The target was the flagellar protein FliT from Cytobacillus.

Target sequence: MTATTDLIVCTRELLLHLNQGLPEHEREAYIKKTDNLLDQRFILMRQVDFQSTEAQKMKDVLLKQDRAIKQLLDQHQQIIKDDIKRLKVQKVKSKQYANPYEAVGMSDGVFYDKRN

Starting nanobody, numbered sequentially along the chain: EVQLVESGGGVVQPGGSLRLSCAASGFTFSDYAMSWVRQAPGKGPEWVSSIFIINGAALYADSVKGRFTISRDNSKNTLYLQMNSLRPEDTALYYCARDSGGGDIDEFDYSSQGTLVTVSS

Folding the sequences together gives this model.
């Protein structure tokens, strides 16, 4: 397996994972898997020899997949923001002292904290 | 209106360095891959480098790998090309381009006018 092949496989797995959609429940495990796949993809991207004919042939595919990943991450971030607002409304009388999304590592930039 | 405005070109001796900048406006810069292209006198355009949206990974043409570094600052809507160990064959008009989805020259939908880099004694 070449680093380019591993990158394509990892990127496909990431896209399949993101296209399943952000679950209503057990988001911590889903987000952790997203973060792990993004980290793995980043490591593989640094290992690819883009002088190789193989990597240059795959350039178009890799760049198109990159934009698709960005769009899905943005959609998931918006869903999380909307759900935080809904949870605050549902709990207004009982007041929550902790942000419910702290346990899942959630902030406005959670998916992008791993970008660099 | 989409605008790409580059700067940083000039005359430099062989072995020298230059840093090109490309300021973007009129679109969400962080949603697009970006590229540098150059055109030497009497030649067609040559793709130089592209930078990914996610985590800023980069692709380089064989002719510049190890000498040039592409980067971006999404907070400033600016693309950069650091050019080190410049050679006379790097003499060209350099321009930045917004990548529509492939990094190929035919897949750019907007480009800047270009800044001249001359590498000579």
């Amino acid at each position: 397996m070449t680093a380019t092949t591993d990158l394509i496989v990892c990127t496909r797995e990431l896209l399949l994972h993101l296209n399943q959609g952000l679950p209503e429940h057990e988001r911590e495990a889903y987000i952790k898997k997203t973060d792990n796949l993004l980290d793995q993809r980043f490591i593989l991207m640094r290992q690819v020899d883009f002088q190789s004919t193989e990597a240059q042939k795959m350039k178009d595919v890799l760049l198109k997949q990159d934009r698709a990943i960005k769009q899905l991450l943005d959609q998931h971030q918006q869903i999380i923001k909307d759900d935080i607002k809904r949870l605050k409304v549902q709990k207004v009388k009982s007041k929550q002292y902790a942000n419910p999304y702290e346990a899942v590592g959630m902030s406005d930039g959670v998916f992008y904290d791993k970008r660099n | 209106e989409v605008q790409l405005v580059e700067s940083g070109g000039g005359v430099v001796q062989p072995g020298g360095s230059l840093r090109l900048s490309c300021a973007a406006s009129g679109f969400t810069f962080s949603d697009y891959a970006m590229s540098w292209v150059r055109q030497a006198p009497g030649k067609g355009p040559e793709w130089v480098s592209s930078i990914f949206i996610i985590n800023g990974a980069a692709l380089y043409a064989d002719s510049v790998k190890g000498r040039f570094t592409i980067s971006r600052d999404n907070s400033k809507n600016t693309l950069y090309l650091q050019m080190n160990s410049l050679r006379p064959e790097d003499t060209a008009l350099y321009y930045c381009a917004r990548d529509s989805g492939g990094g190929d020259i035919d897949e750019f939908d907007y480009s800047s006018q270009g800044t001249l880099v001359t590498v000579s004694s």

All structures and binding effects here were model predictions, and experiments might show otherwise.

## Mutant 1: D31I, I54L

Introducing D31I and I54L into the binder sharply decreased its predicted affinity. In the starting design, the first incumbent, D31 formed a salt bridge with target K70, while I54 lay against target D66 and I69. Losing that bridge may have hurt, but the mutant could not be placed reliably.

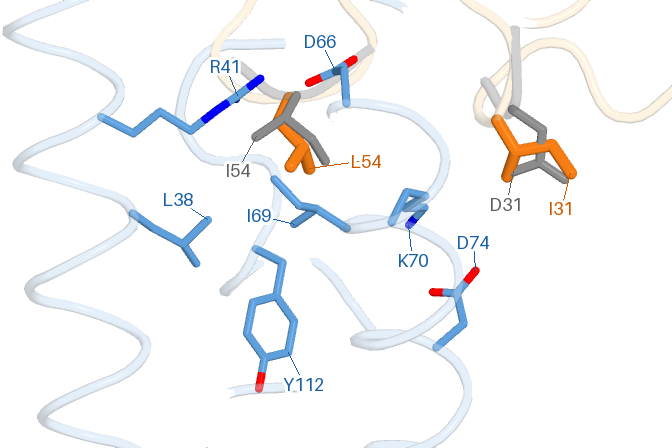
D31I and I54L, with old side chains gray, new ones orange, and target residues including D66, I69 and K70 blue. Throughout, dashed lines are the polar contacts of just the one model drawn; the discussion ignores those that don't recur across predictions.

## Mutant 2: F52N, L59E

Following F52N and L59E, the binder was predicted to bind far more weakly. Its F52 had covered target M45, L62, L63 and D66, and its L59 had met target F50, K59 and L63. No dependable pose emerged, but polar replacements probably suited this largely hydrophobic patch poorly.

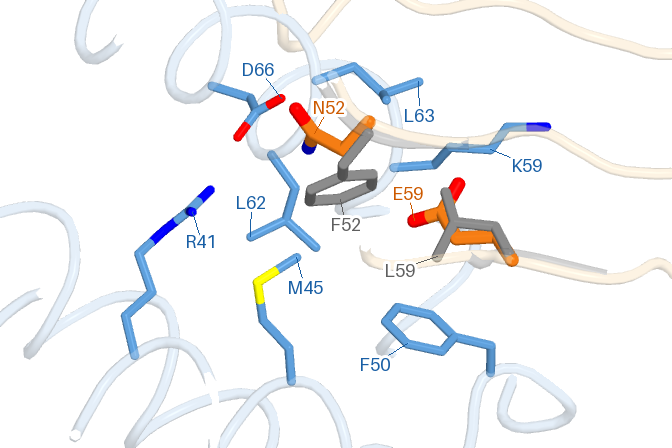
F52N and L59E laid onto the incumbent's pose, near target M45, F50 and L63.

## Mutant 3: I53T, I54Y

With I53T and I54Y in place, the binder was expected to bind much worse. Both isoleucines had packed against target D66 and hydrogen-bonded to it through their backbones. A small polar residue beside a bulky ring may have unsettled this loop, though the new geometry was uncertain.

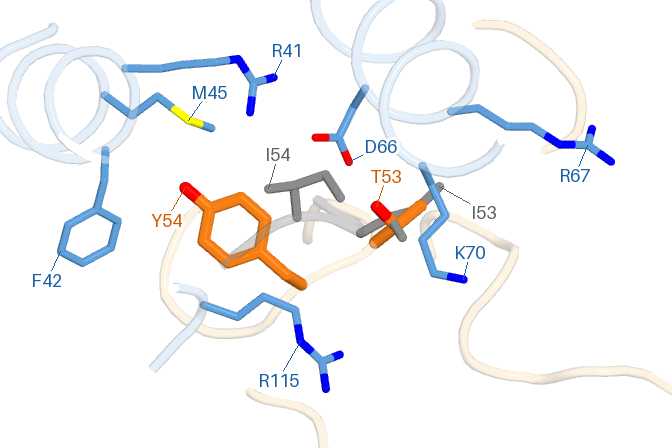
I53T and I54Y laid onto the incumbent's pose, near target D66, R67 and K70.

## Mutant 4: S30Y, I54H

Modelled engagement of the target by the S30Y/I54H variant waned considerably. Binder S30 had only grazed target K70, whereas I54 had nestled against target D66 and I69. Histidine might have fitted that spot badly, but without a trustworthy pose neither mutation could be singled out.

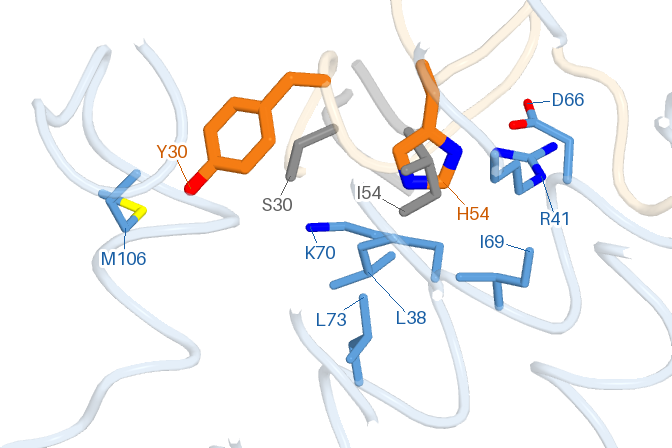
S30Y and I54H with target D66, I69 and K70.

## Mutant 5: F52Y, E107Q

Here F52Y and E107Q were examined, and predicted binding was diminished. Binder E107 had held no lasting contact. The mutant's placement was unclear, though tyrosine's hydroxyl could have been costly to bury beside target L62 and L63.

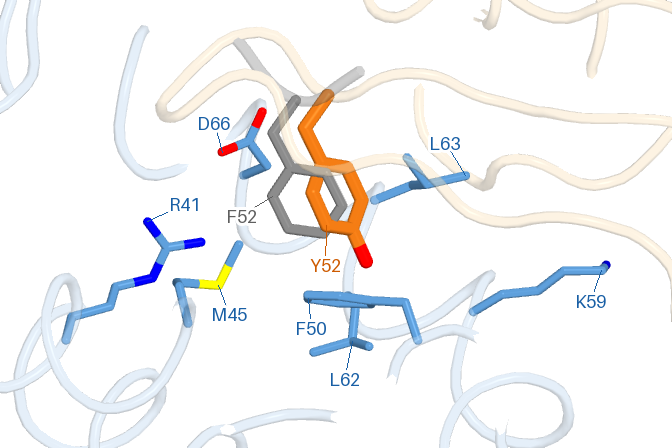
F52Y with target M45, L62 and L63.

## Mutant 6: I54R, G101I, G102Y

Introducing I54R, G101I and G102Y greatly decreased computed affinity. Binder G101 had brushed target K64, and G102 had skimmed target K59, D60 and L63. Replacing flexible glycines and putting a charge near target I69 were both possible costs, with no reliable structure to distinguish them.

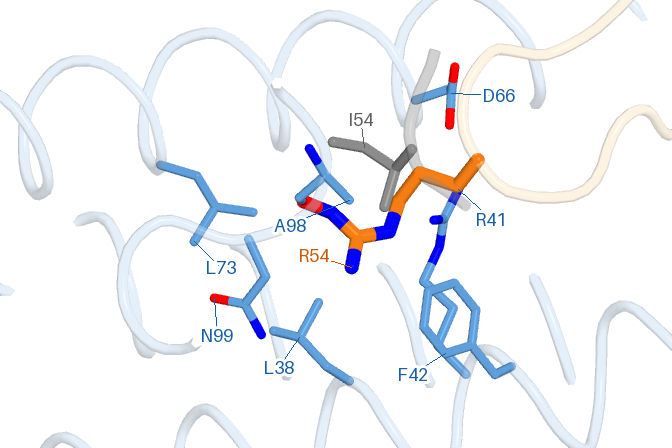
I54R with target R41, D66 and L73.

## Mutant 7: S30R, S100L

Following S30R and S100L, the binder was predicted to bind more weakly. The serines had made only glancing contact with target K70 and R67, respectively. The new pose was uncertain, and the contacts did not explain the loss.

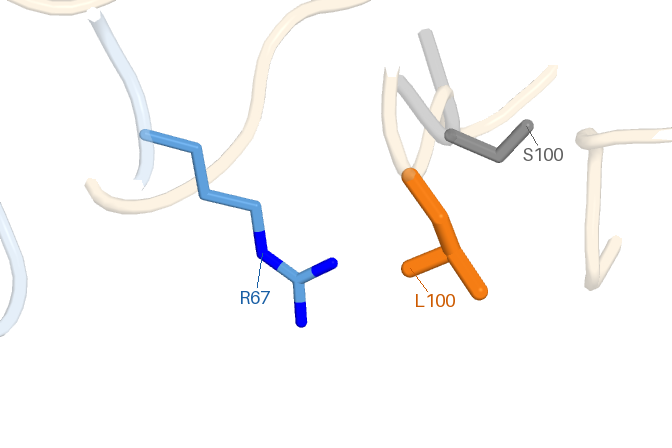
S100L with target R67.

## Mutant 8: F52Y, G102Y

With F52Y and G102Y in place, predicted binding was much worse. Both original residues had been near target L63, so the tyrosines may have crowded that surface, although no convincing pose showed this. The starting design remained the incumbent.

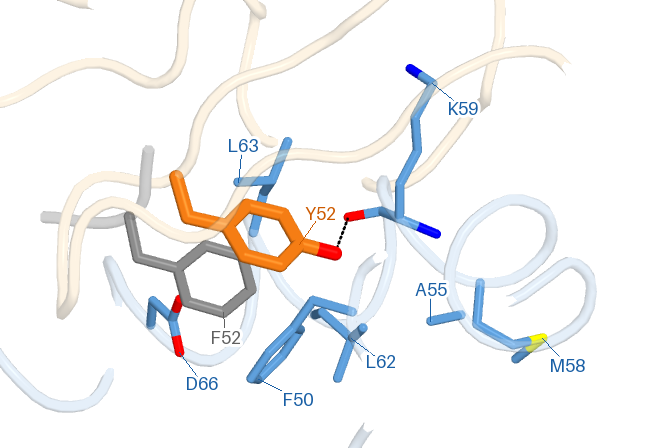
F52Y with target F50, L62 and L63.

## Mutant 9: I54L, G56N

Modelled engagement by the I54L/G56N variant intensified, making it the incumbent. Binder L54 kept the backbone hydrogen bond to target D66 and the packing on D66 and I69, and also reached target K70. Binder position 56 had no stable contact before or after.

Elsewhere, binder G103 gained a backbone hydrogen bond to target K59, and binder E107 a salt bridge with target K64. Leucine's different branching may have helped, but I54L had also appeared in the first mutant, so the accompanying mutation evidently mattered.

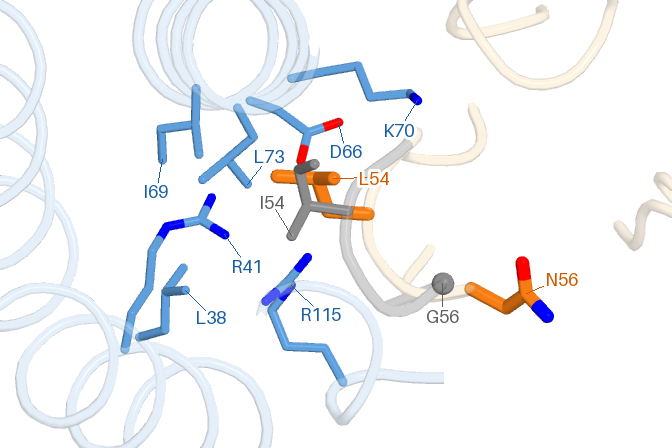
I54L and G56N with target D66, I69 and K70.

## Mutant 10: N55I, G101Q, E107D

Next came N55I, G101Q and E107D. Predicted binding was greatly enhanced, and all were carried forward. Where binder N55 had rested on target M45, I55 also reached target F50 and D66 and formed a backbone hydrogen bond to D66. A branched hydrophobic side chain plausibly seated the loop better against this patch.

Binder Q101 only brushed target K64. Binder D107 gave up the salt bridge to that lysine, but also escaped the like charge of target D60. The gain could not be assigned to any single mutation.

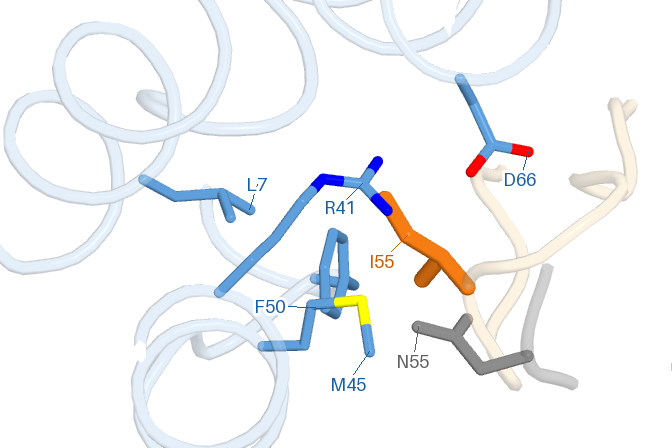
N55I with target M45, F50 and D66.

## Mutant 11: A33I, G103D

Introducing A33I and G103D increased predicted affinity and gave a new incumbent. Binder A33 had scarcely reached target L63, whereas I33 packed against it, perhaps filling a gap. Backbone hydrogen bonding at binder position 103 moved from target K59 and D60 to K64, whose positive charge may have suited the aspartate.

Binder I55 also reached target R41. Around target R67, binder D99 gained packing while Y32 and S100 lost their contacts.

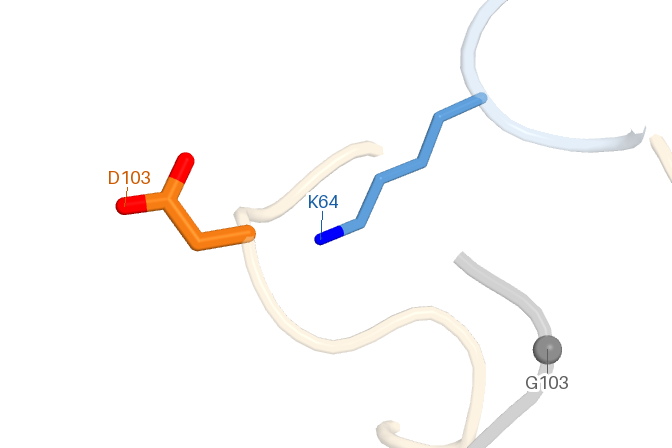
G103D with target K64, the old binder laid onto the new pose.

## Mutant 12: A57M, L59W

Following A57M and L59W, the binder was predicted to bind far more weakly. Both larger residues reached further, M57 to target M45 and R46, and W59 to target Q56 and L62. However, binder I55 left target R41 and F50 for F42, and binder S50 lost target L63. The added bulk seemingly displaced useful packing.

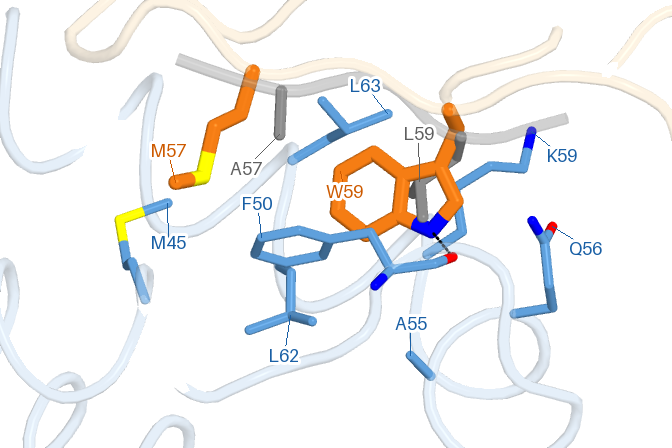
A57M and L59W with target M45, F50 and L62.

## Mutant 13: Q101Y, D106E

With Q101Y and D106E in place, the binder was expected to bind worse. Its Y101 still lay against target R67 but lacked glutamine's hydrogen bond to target Q71, and its D99 stopped packing on R67. Binder E106 preserved the salt bridge with target K59, making the changes around position 101 the likelier cause.

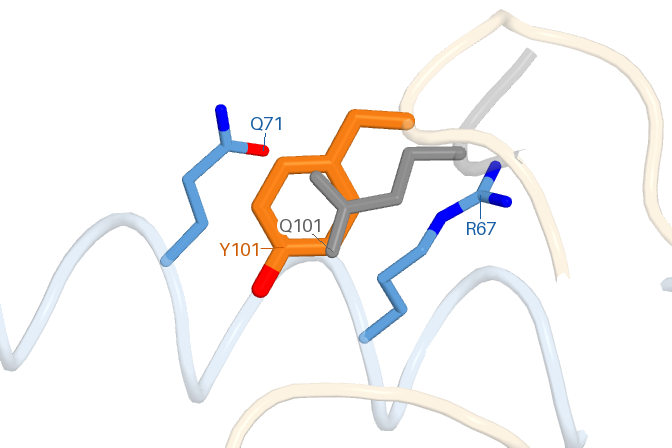
Q101Y with target R67 and Q71.

## Mutant 14: L54I, I55Q, Q101G

Computed engagement by the L54I/I55Q/Q101G variant fell steeply. Binder position 54 kept its contacts, but Q55 held only target M45, losing R41, F50 and D66. Binder G101 lost the hydrogen bond to target Q71, and binder K65 its bonds to target S52 and Q56. These losses probably added up.

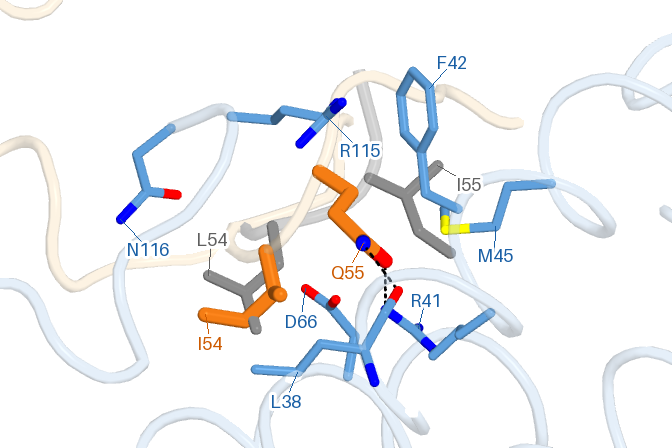
L54I and I55Q with target R41, M45 and D66.

## Mutant 15: L54I, I105P

Here L54I and I105P were examined, and modelled binding was diminished. Binder position 54 again kept its contacts, while P105 retained target D60 but lost L63. Binder I55 lost target R41, and binder D103 its backbone bond to target K64, possibly because proline constrained the neighbouring backbone.

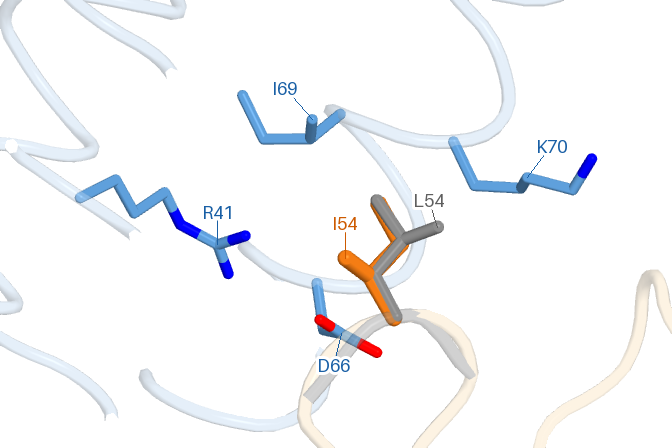
L54I with target D66, I69 and K70.

## Mutant 16: D31E, L54F, I105V

Introducing D31E, L54F and I105V sharply decreased predicted affinity. Binder E31 touched target K70 without the salt bridge and stayed near the negative target D74. Binder F54 reached target L73, but both it and I55 lost their backbone bonds to target D66, suggesting that the ring displaced the loop. Binder V105 kept the earlier packing and added target K64.

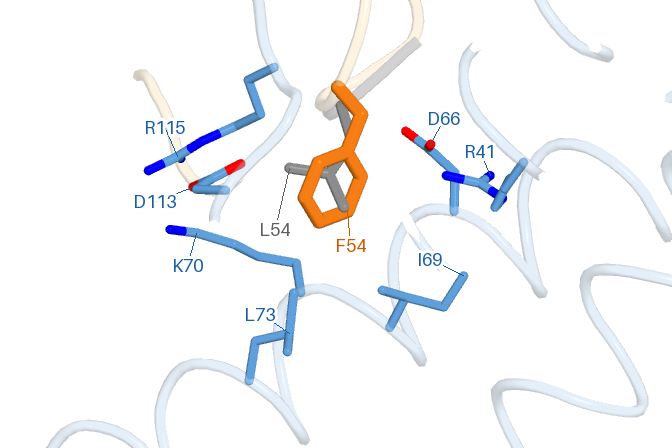
L54F with target D66, K70 and L73.

## Mutant 17: F52Y, D106Q

Following F52Y and D106Q, predicted binding was far weaker. Binder F52 had sat against target F50, L62, L63 and D66, and binder D106 had paired with target K59. An added hydroxyl and a lost charge could both have hurt, but the pose was unresolved.

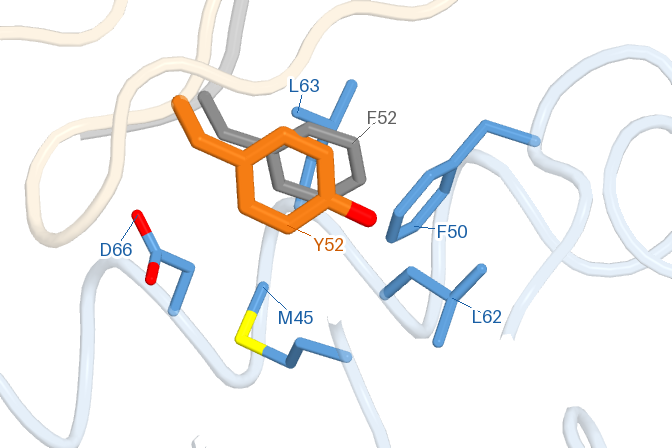
F52Y with target F50, L62, L63 and D66.

## Mutant 18: I53T, G102N, I105R

With I53T, G102N and I105R in place, the binder was expected to bind much worse. Its I53 had leaned on target R67 and K70, its G102 backbone had bonded to R67, and its I105 had covered target D60 and L63. Losing hydrophobic packing was a plausible cause, though no credible pose confirmed it.

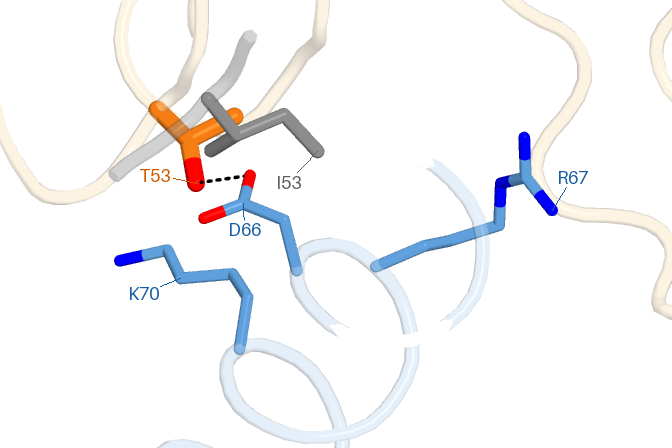
I53T with target D66, R67 and K70.

## Mutant 19: I33V, I55F

Modelled engagement by the I33V/I55F variant waned markedly. Binder V33 still met target L63. Binder F55 kept target M45 but exchanged R41, F50 and D66 for F42 and R46, losing the backbone bond to D66. The ring was probably too large for isoleucine's niche.

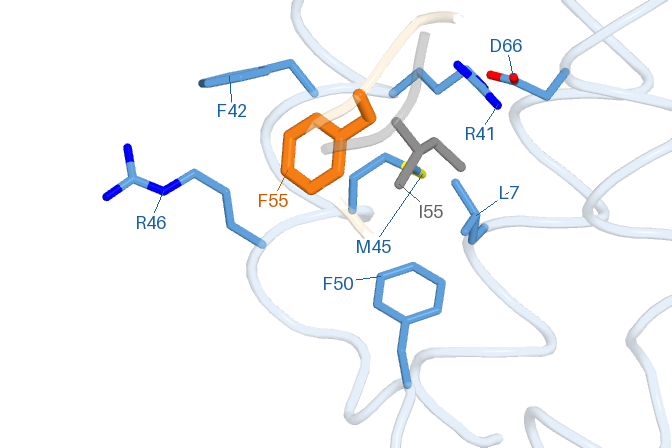
I55F with target F42, M45, R46 and D66.

## What the predictions favored

The best design was mutant 11, predicted to bind far better than the start. It carried A33I, I54L, N55I, G56N, G101Q, G103D and E107D.

Final sequence: EVQLVESGGGVVQPGGSLRLSCAASGFTFSDYIMSWVRQAPGKGPEWVSSIFILINAALYADSVKGRFTISRDNSKNTLYLQMNSLRPEDTALYYCARDSQGDDIDDFDYSSQGTLVTVSS

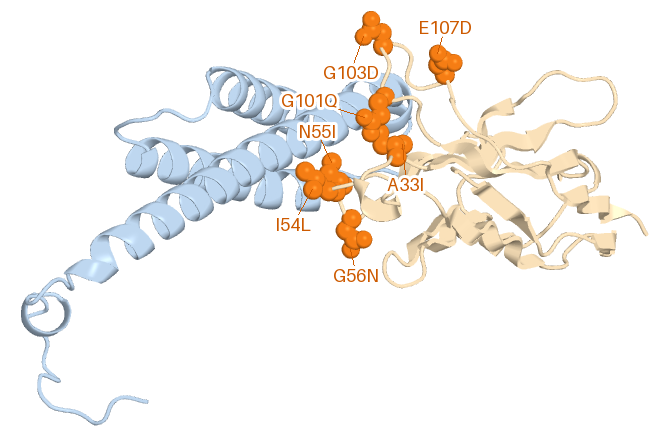
The final complex, with the target pale blue, the binder pale orange and side chains changed from the start as orange spheres.

Since mutations always came in groups, preferences at single positions remained inferences. The predictions favored a hydrophobic run of binder F52, I53, L54 and I55, with the backbones of 53 to 55 hydrogen-bonded to target D66. Aliphatic side chains at binder 33, 59 and 105 joined F52 around target L63. At the edges, they favored polar partners: binder D31, D99 and D106 for target K70, R67 and K59, respectively, and binder Q101 and K65 for target Q71 and Q56.

They disfavored designs with tyrosine or asparagine at binder 52, threonine at 53, rings or charge at 54, a polar or aromatic residue at 55, or extra bulk at 57 and 59. Larger side chains that touched more of FliT still fared worse when the existing packing or the backbone bonds to target D66 gave way.